Shaping a nanobody against a Mesorhizobium DNA-binding protein

The surface this nanobody covers combines a lysine-bearing strand at the start of the target chain, a nearby loop, and a helix that runs from acidic to hydrophobic. The target is a DNA-binding protein from Mesorhizobium. All structures and outcomes here are computed, not measured.

Target sequence: MKVKLSKISEAALAKLAVTEGSPYQLELSSKMLNSLVLRGLAVRDGETTGMTAQYTTTYKISESGEAALALVRGAKS

Starting nanobody: QVQLQESGGGLVQAGGSLRLSCAASGSTSSILGTGWYRQAPGKQRELLASITFLGITDYADSVKDRFTISRDNAKNTVYLQINSLKPEDTAVYYCNSAVRDSRGRVVQYWGQGTQVTVSS

A model of the two together, with the target as the first chain:
């Protein structure tokens, strides 16, 4: 899959590198977080739908997410 | 401890192709991912493509149609296929691996680079 890691996706990964949480706690959309899960860069625990998912479903960075974030940051050093 | 060596650069005519290699040695089982970068004189280094230990790839928009990253685990080598080369692709190409150290931190190791020169 030839997909670019956008500035928005990088910022989301940076938050996940510091802490895990719900979309509400992370101040990130469920859409963004679920796209990272689909790409293998984050891990989800919980349902993706329903009125409470933004408070109850949690996300954390995967090891591939850690690598992707580090490599994007390597361009800036 | 990881050491990286790039190869496969050289002089090529516009429209041509090269395959760059990034061979890793040392504690290669600790590599979480590898990226290819380039830097032309007077310009910032840019990330072109990356591949993680699970095979997840990512590409810069400027090259995603022409460049392909791949990995051969048996050889501990990551490749960058660079096609339809243009004079503006002229740069030193570097690889970098993100490695988990014994304390659980992610650290990076750089290769020395390989020159790619594209003539018109």
């Amino acid at each position: 899959m030839k997909v670019k890691l956008s500035k928005i996706s990088e910022a989301a990964l940076a938050k996940l590198a510091v802490t895990e949480g719900s979309p509400y706690q992370l101040e990130l959309s469920s859409k963004m977080l679920n796209s990272l899960v689909l790409r293998g860069l984050a891990v989800r625990d919980g349902e993706t739908t329903g009125m409470t998912a933004q408070y109850t479903t949690t996300y954390k960075i995967s090891e591939s997410g850690e690598a992707a974030l580090a490599l994007v940051r390597g361009a800036k050093s | 401890q990881v050491q990286l060596q790039e190869s496969g650069g050289g002089l090529v005519q516009a429209g041509g192709s090269l395959r760059l290699s990034c061979a890793a040695s040392g504690s290669t089982s600790s590599i979480l991912g590898t990226g290819w970068y380039r830097q032309a004189p007077g310009k910032q280094r840019e990330l072109l493509a990356s591949i993680t230990f699970l095979g997840i790839t990512d590409y810069a928009d400027s090259v995603k149609d022409r460049f392909t990253i791949s990995r051969d685990n048996a050889k501990n080598t990551v490749y960058l296929q660079i096609n339809s080369l243009k004079p503006e692709d002229t740069a030193v190409y570097y690889c970098n691996s993100a490695v988990r150290d014994s304390r659980g931190r992610v650290v990076q190791y750089w290769g020395q680079g390989t020159q790619v020169t594209v003539s018109s």

Numbering is sequential along each chain, with no antibody scheme. Binder positions 30 to 35 lie in the CDR1 loop, 50 to 59 in CDR2, and 96 to 108 in CDR3. Swaps are always in the binder, and target residues are identified as such.

Trial 1. Problem: Is the F53S, L54D, T57E variant predicted to bind more tightly than the starting design? Solution: No, predicted binding is essentially unchanged. In CDR2, D54 gains a hydrogen bond to target S64, but S53 loses the ring's packing against target E63, and E57 loses a hydrogen bond to the backbone of target M1. Gain and losses may cancel, and the start remains the best design so far.

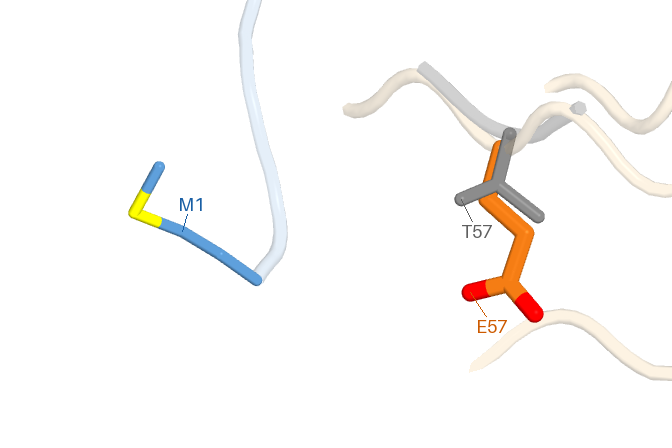
T57E beside target M1, with the old side chain gray, the new one orange and target residues blue. Each close-up shows one of several predicted models, with close polar atoms joined by dashes; the text follows the consensus of the predictions, so the two can differ.

Trial 2. Problem: Is it true that G35W, I56T and D58E leave binding unaffected? Solution: No, predicted binding drops sharply. Beforehand, I56 rests against target G40, and D58 hydrogen-bonds to the backbone of target K4 and L5. The variant cannot be placed reliably, perhaps because tryptophan needs room that G35, beside target L71, does not offer.

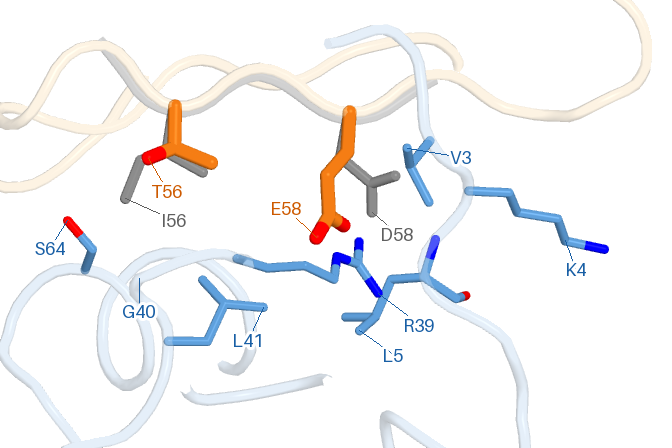
D58E and I56T laid onto the earlier pose, near target K4, L5 and G40.

Trial 3. Problem: Is the G33L, D58Q, Y59H variant better, worse or the same for binding? Solution: Far worse, by prediction. The swaps alter D58 and Y59, which lie against target K4, L5 and K2, and enlarge G33 beside target A67 and L71. Crowding at the helix is plausible, but no dependable complex emerges to show it.

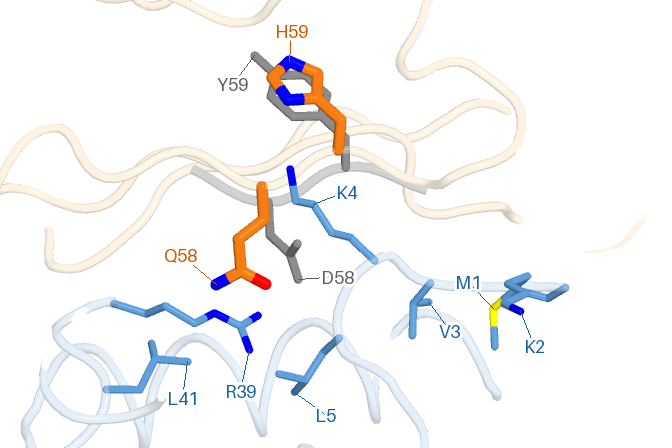
D58Q and Y59H beside target M1 through L5.

Trial 4. Problem: How does the G33A, N96T, R100W variant compare with the best design so far? Solution: Its predicted affinity falls far short. Tryptophan cannot reproduce the salt bridges from R100 to target E63 and E66, while the other swaps reshape the surface facing target L71. With the pose uncertain, either change could be responsible.

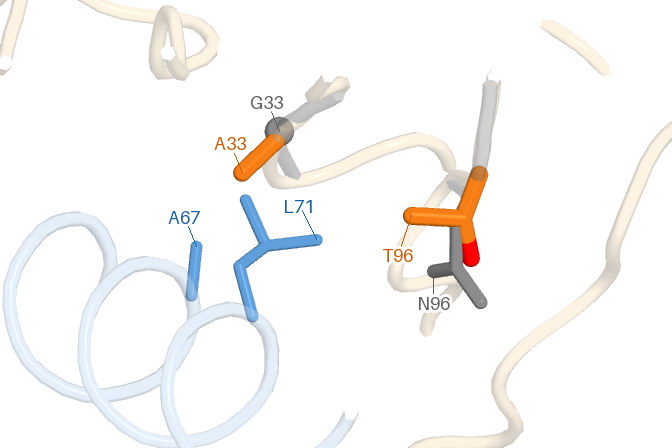
G33A and N96T laid onto the earlier pose, near target A67 and L71.

Trial 5. Problem: Do G33A, F53R and N96K tighten binding? Solution: No, modelled binding is much weaker. Arginine might seem suited to target E63, which F53 touches, yet no trustworthy arrangement results. Placing a charged lysine and an extra methyl group near hydrophobic target L71 may outweigh any attraction.

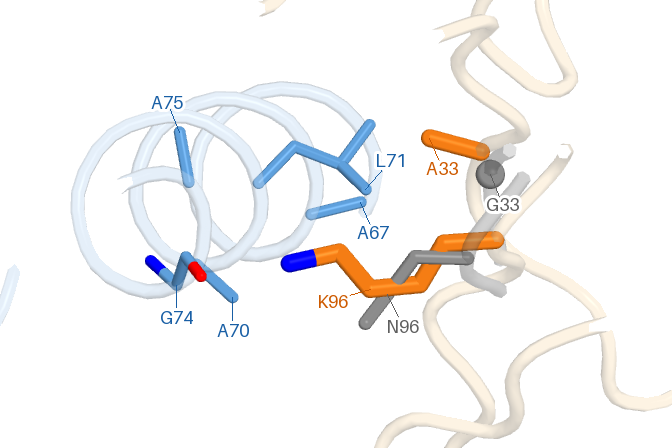
N96K and G33A near target A67, A70 and L71.

Trial 6. Problem: Is binding indifferent to S30G, F53I and Q108D? Solution: No, it is predicted to fall steeply. S30 has no lasting contact to lose, but F53 meets target E63, and Q108 lies against target A70 and hydrogen-bonds to its backbone. The new pose is unresolved; aspartate, shorter and lacking a side-chain hydrogen-bond donor, may fail to keep that link.

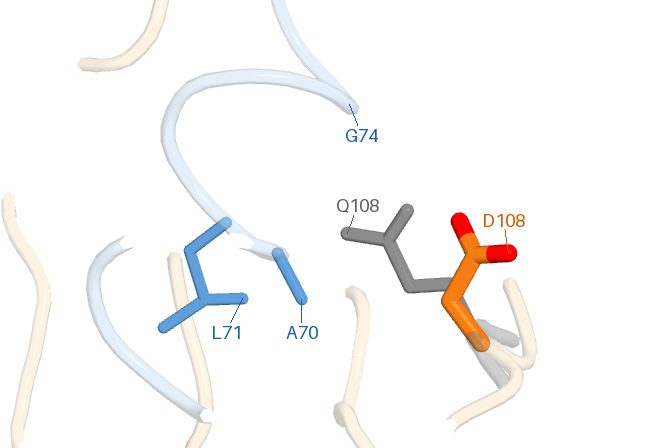
Q108D beside target A70, L71 and G74.

Trial 7. Problem: Do G33N, S50P and R100K make the design better, worse or the same? Solution: Much worse in predicted binding. Lysine keeps the charge that R100 offers target E63 and E66, yet the binder finds no convincing position. G33 and S50 both skim target L71, where asparagine may crowd the interface and proline may distort the binder's backbone.

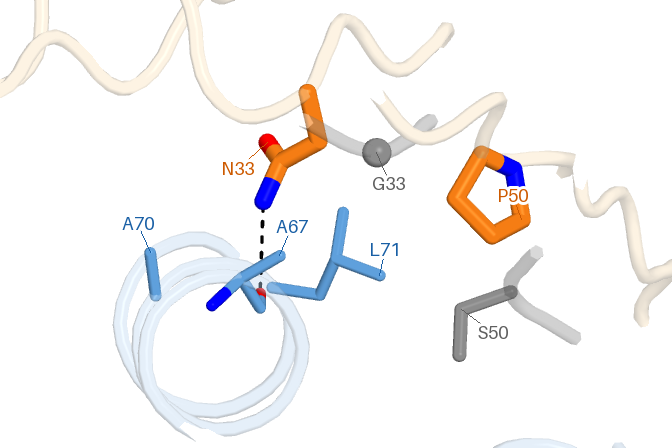
G33N and S50P near target A67, A70 and L71.

Trial 8. Problem: Where does the L32V, F53S, R100S variant stand against the best design so far? Solution: Far below it in computed affinity. V32 settles against target E63 and A67, but both serines merely graze target E63. The R100 salt bridges disappear, as does the one between binder D61 and target K4. Since F53S also appears in the neutral first trial, lost charge pairing is a likelier cause.

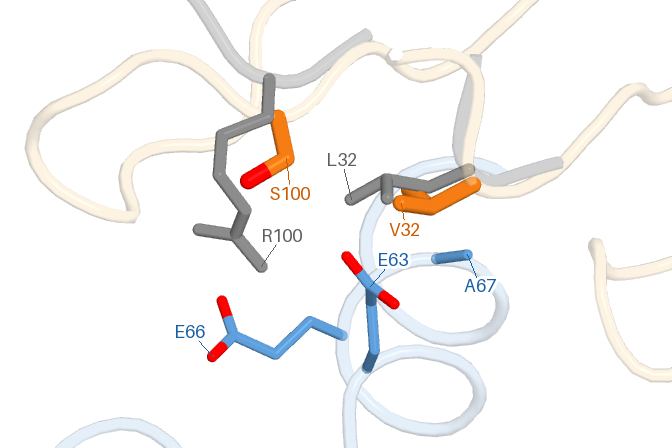
L32V and R100S beside target E63, E66 and A67.

Trial 9. Problem: Does the G33S, F53N, D58W variant hold the target more tightly? Solution: No, its predicted hold is far weaker. The swaps remove the ring lying on target E63, enlarge G33, and put tryptophan where D58 meets target K4 and L5. Excess bulk is a reasonable suspicion, although the modelled placement is too doubtful to confirm it.

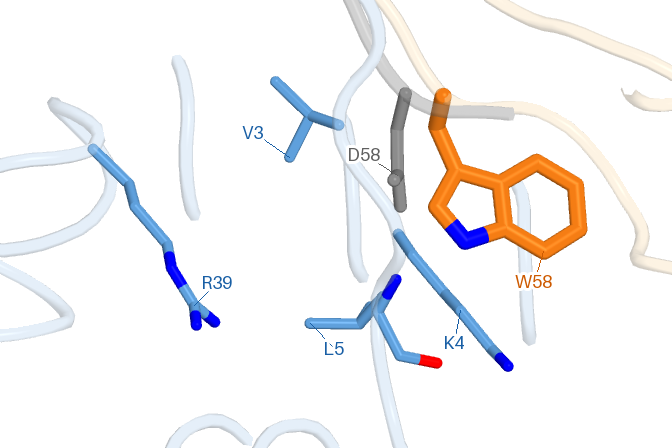
D58W near target V3, K4, L5 and R39.

Trial 10. Problem: Is it true that L32P, T34G and T57D make no difference? Solution: No, expected binding drops heavily. Originally, L32 and T34 brush the target helix and T57 hydrogen-bonds to the backbone of target M1. Proline and glycine may unsettle CDR1, but the variant yields no reliable contacts to inspect.

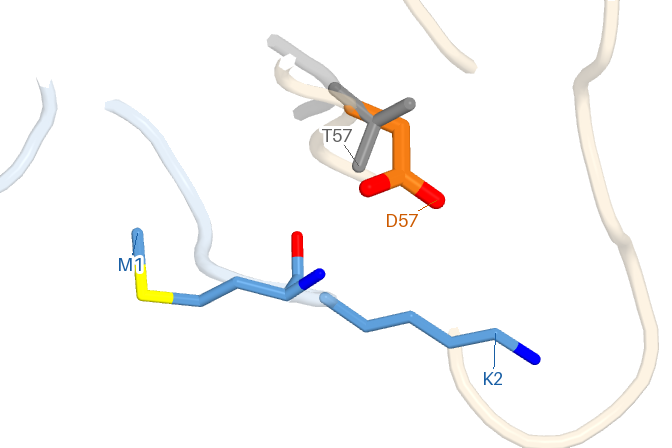
T57D laid onto the earlier pose, beside target M1 and K2.

Trial 11. Problem: Is the T34Y, L54Q, I56H variant stronger, weaker or the same? Solution: Far weaker, as predicted. Q54 gains a hydrogen bond to target S64, H56 lies against target R39 and L41 instead of G40, and Y34 still only brushes target L71. These contacts do not explain the loss.

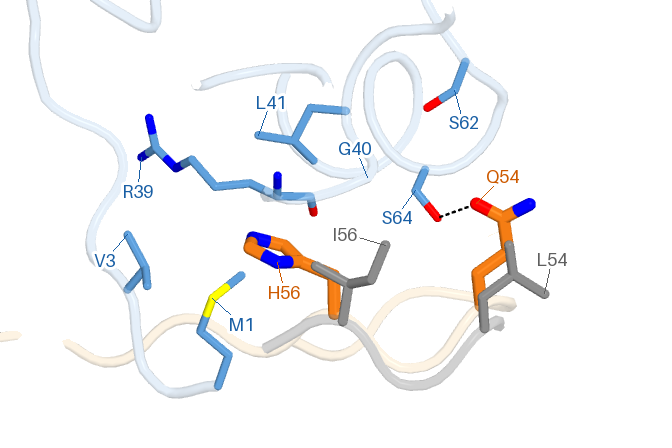
I56H and L54Q near target R39, G40, L41 and S64.

Trial 12. Problem: How does the L54H, D58L, Y59W variant compare with the best design so far? Solution: It outperforms that design in predicted affinity, and all three swaps are carried forward. L58 trades aspartate's hydrogen bonds for hydrophobic packing against target L5, I8 and A68. W59 keeps the contact with target K2, adds target K4, and forms backbone-to-backbone hydrogen bonds with target V3 and L5. H54 hydrogen-bonds to target E63, which binder F53 releases. Leucine may suit this nonpolar patch and let the backbones pair, though no swap is tested alone.

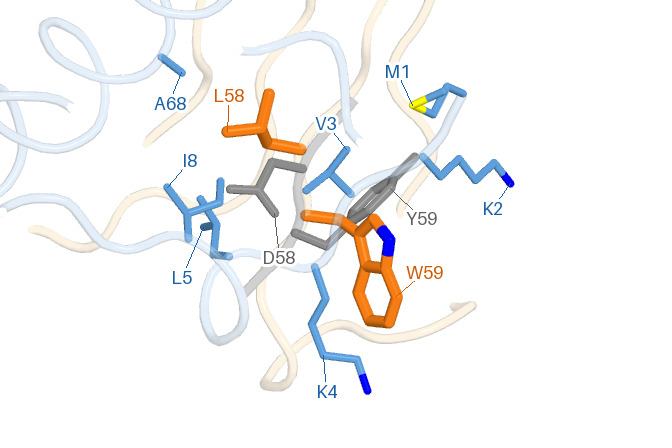
D58L and Y59W beside target K2 through L5, I8 and A68.

Trial 13. Problem: Do S50T, G55S and R100D bring tighter binding than the best design so far? Solution: No, computed binding is much weaker. T50 gains packing against target L71 and S55 stays marginal near target M1, but D100 loses the salt bridge to target E66. Binder D61 also loses its bridge to target K4. An acid facing the helix's glutamates is probably unfavorable.

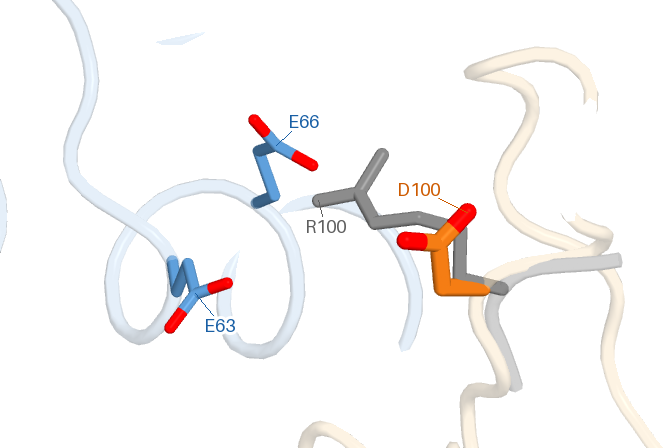
R100D with target E63 and E66.

Trial 14. Problem: Do L32G, I56D and L58Y leave binding as it is? Solution: No, predicted binding falls greatly. Glycine removes a light touch on the target helix, aspartate puts charge beside target G40, and tyrosine may be too large for the space among target L5, I8 and A68. No credible pose is available to separate these effects.

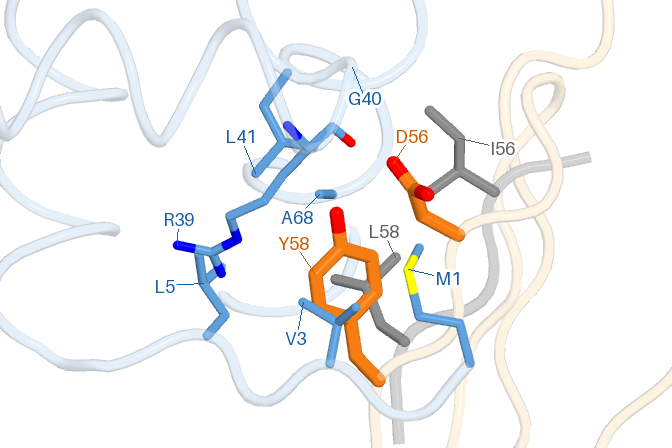
L58Y and I56D near target L5, G40 and A68.

Trial 15. Problem: Is binding better, worse or the same with W59V, N96I and A98F? Solution: Far worse, according to the prediction. Valine offers much less surface than W59 spreads over target K2 and K4, while phenylalanine may overfill the spot where A98 meets target L71. Both ideas are tentative because the binder's position is uncertain.

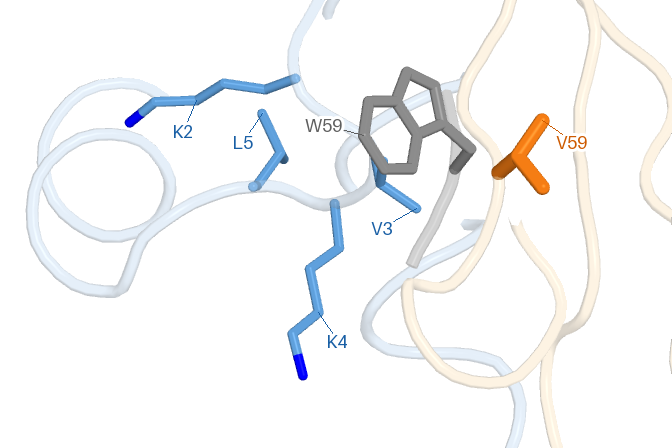
W59V beside target K2 through L5.

Trial 16. Problem: How does the G35I, I56Y, W59V variant measure up to the best design so far? Solution: It falls far short in modelled affinity. Tryptophan again leaves the target strand, and larger residues arrive beside target L71 and G40. The complex is unresolved, and although W59V is shared with the previous trial, added bulk could explain either result.

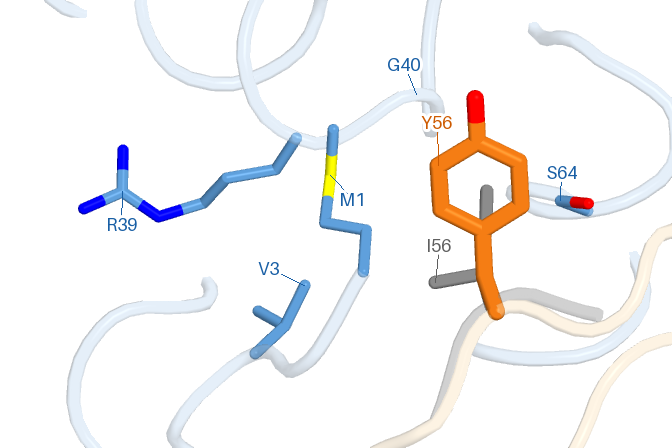
I56Y laid onto the earlier pose, near target R39, G40 and S64.

Trial 17. Problem: Does the L32Y, R100L, V106K variant bind more tightly? Solution: No, predicted binding is weaker. L100 gives up the salt bridge to target E66, but K106 forms its own, and Y32 lies against target E66 and A67. This replacement bridge may explain why the loss is milder than in other trials that remove R100.

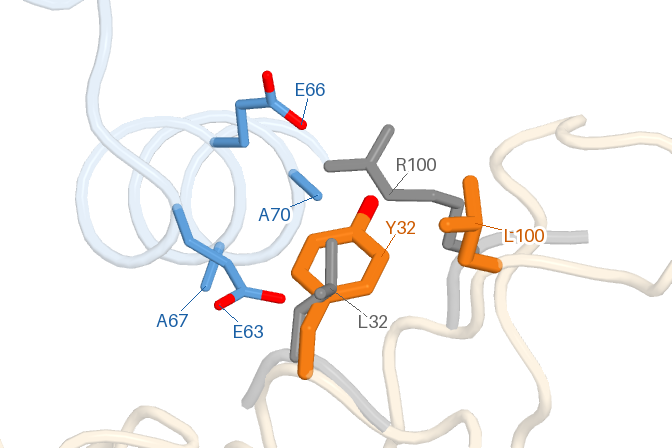
L32Y and R100L near target E63, E66, A67 and A70.

Trial 18. Problem: Is it true that G35A, L58T and R100N leave affinity untouched? Solution: No, computed affinity drops sharply. Threonine is smaller and more polar than the leucine nestled against target L5, I8 and A68, asparagine has no charge for target E66, and alanine adds bulk near target L71. Any of these could contribute, as no firm pose emerges.

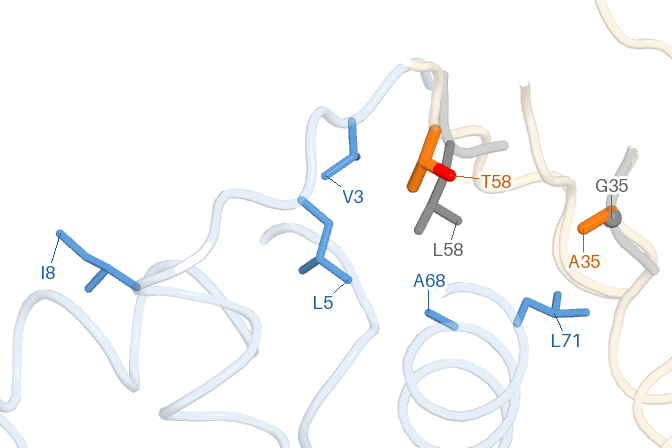
L58T and G35A near target L5, I8, A68 and L71.

Trial 19. Problem: Is the F53L, T57E, Q108N variant better, worse or the same? Solution: Better in predicted binding, and these swaps are kept. L53 rests on target E63, where F53 has no lasting contact. E57 retains backbone pairing with target M1 and V3 and adds packing against target K2, whose positive charge may suit it. N108 keeps the hydrogen bond to the backbone of target A70 but sheds the packing. The gain comes despite W59 and D61 losing their packing and salt bridge, respectively, with target K4, and it cannot be assigned to one swap.

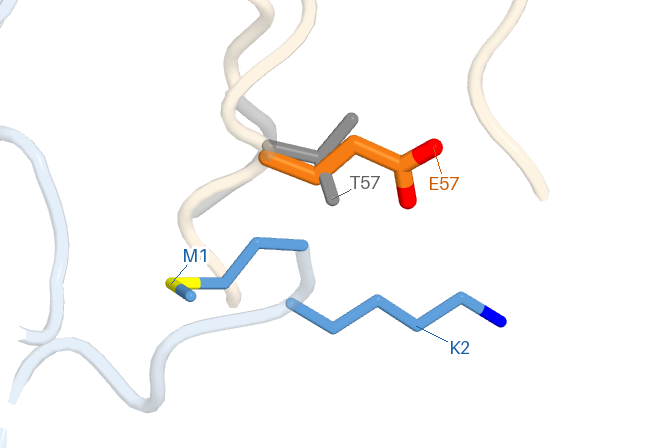
T57E beside target M1 and K2.

The overall best design comes from trial 19 and carries F53L, L54H, T57E, D58L, Y59W and Q108N. It is predicted to bind far better than the start, with a confidently modelled interface.

Final nanobody: QVQLQESGGGLVQAGGSLRLSCAASGSTSSILGTGWYRQAPGKQRELLASITLHGIELWADSVKDRFTISRDNAKNTVYLQINSLKPEDTAVYYCNSAVRDSRGRVVNYWGQGTQVTVSS

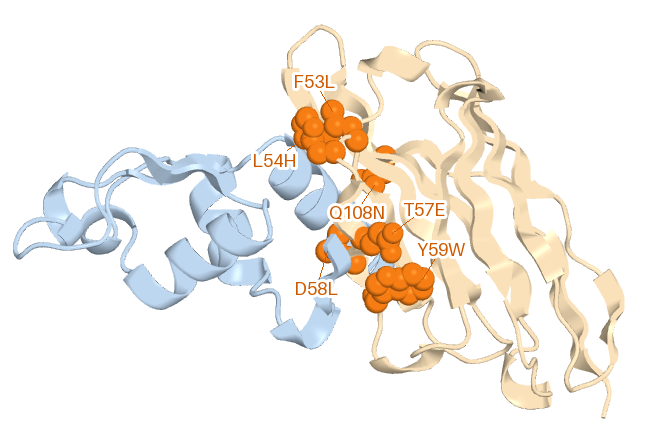
The whole final complex, with the target pale blue, the binder pale orange and side chains that differ from the start as orange spheres.

The predictions favor a binder whose CDR2 backbone pairs with the target's first strand. That means a medium-sized hydrophobic side chain, leucine, at 58 for target L5, I8 and A68, flanked by E57 and a broad aromatic W59 against target K2. Nearby, nonpolar I56 covers target G40.

Along the helix, they favor positive R100 for target E66, L53 against target E63, a hydroxyl at 52 for target S64, and an amide at 108 for the backbone of target A70. Binder framework residues Y37, R45, L47 and W110, never varied here, cover target L71, V72, G74 and A75.

The predictions argue against enlarging binder G33 or G35, replacing R100, putting aromatic bulk at 58, or shrinking W59. Because every swap arrives with companions, these cautions reflect recurring patterns rather than isolated effects.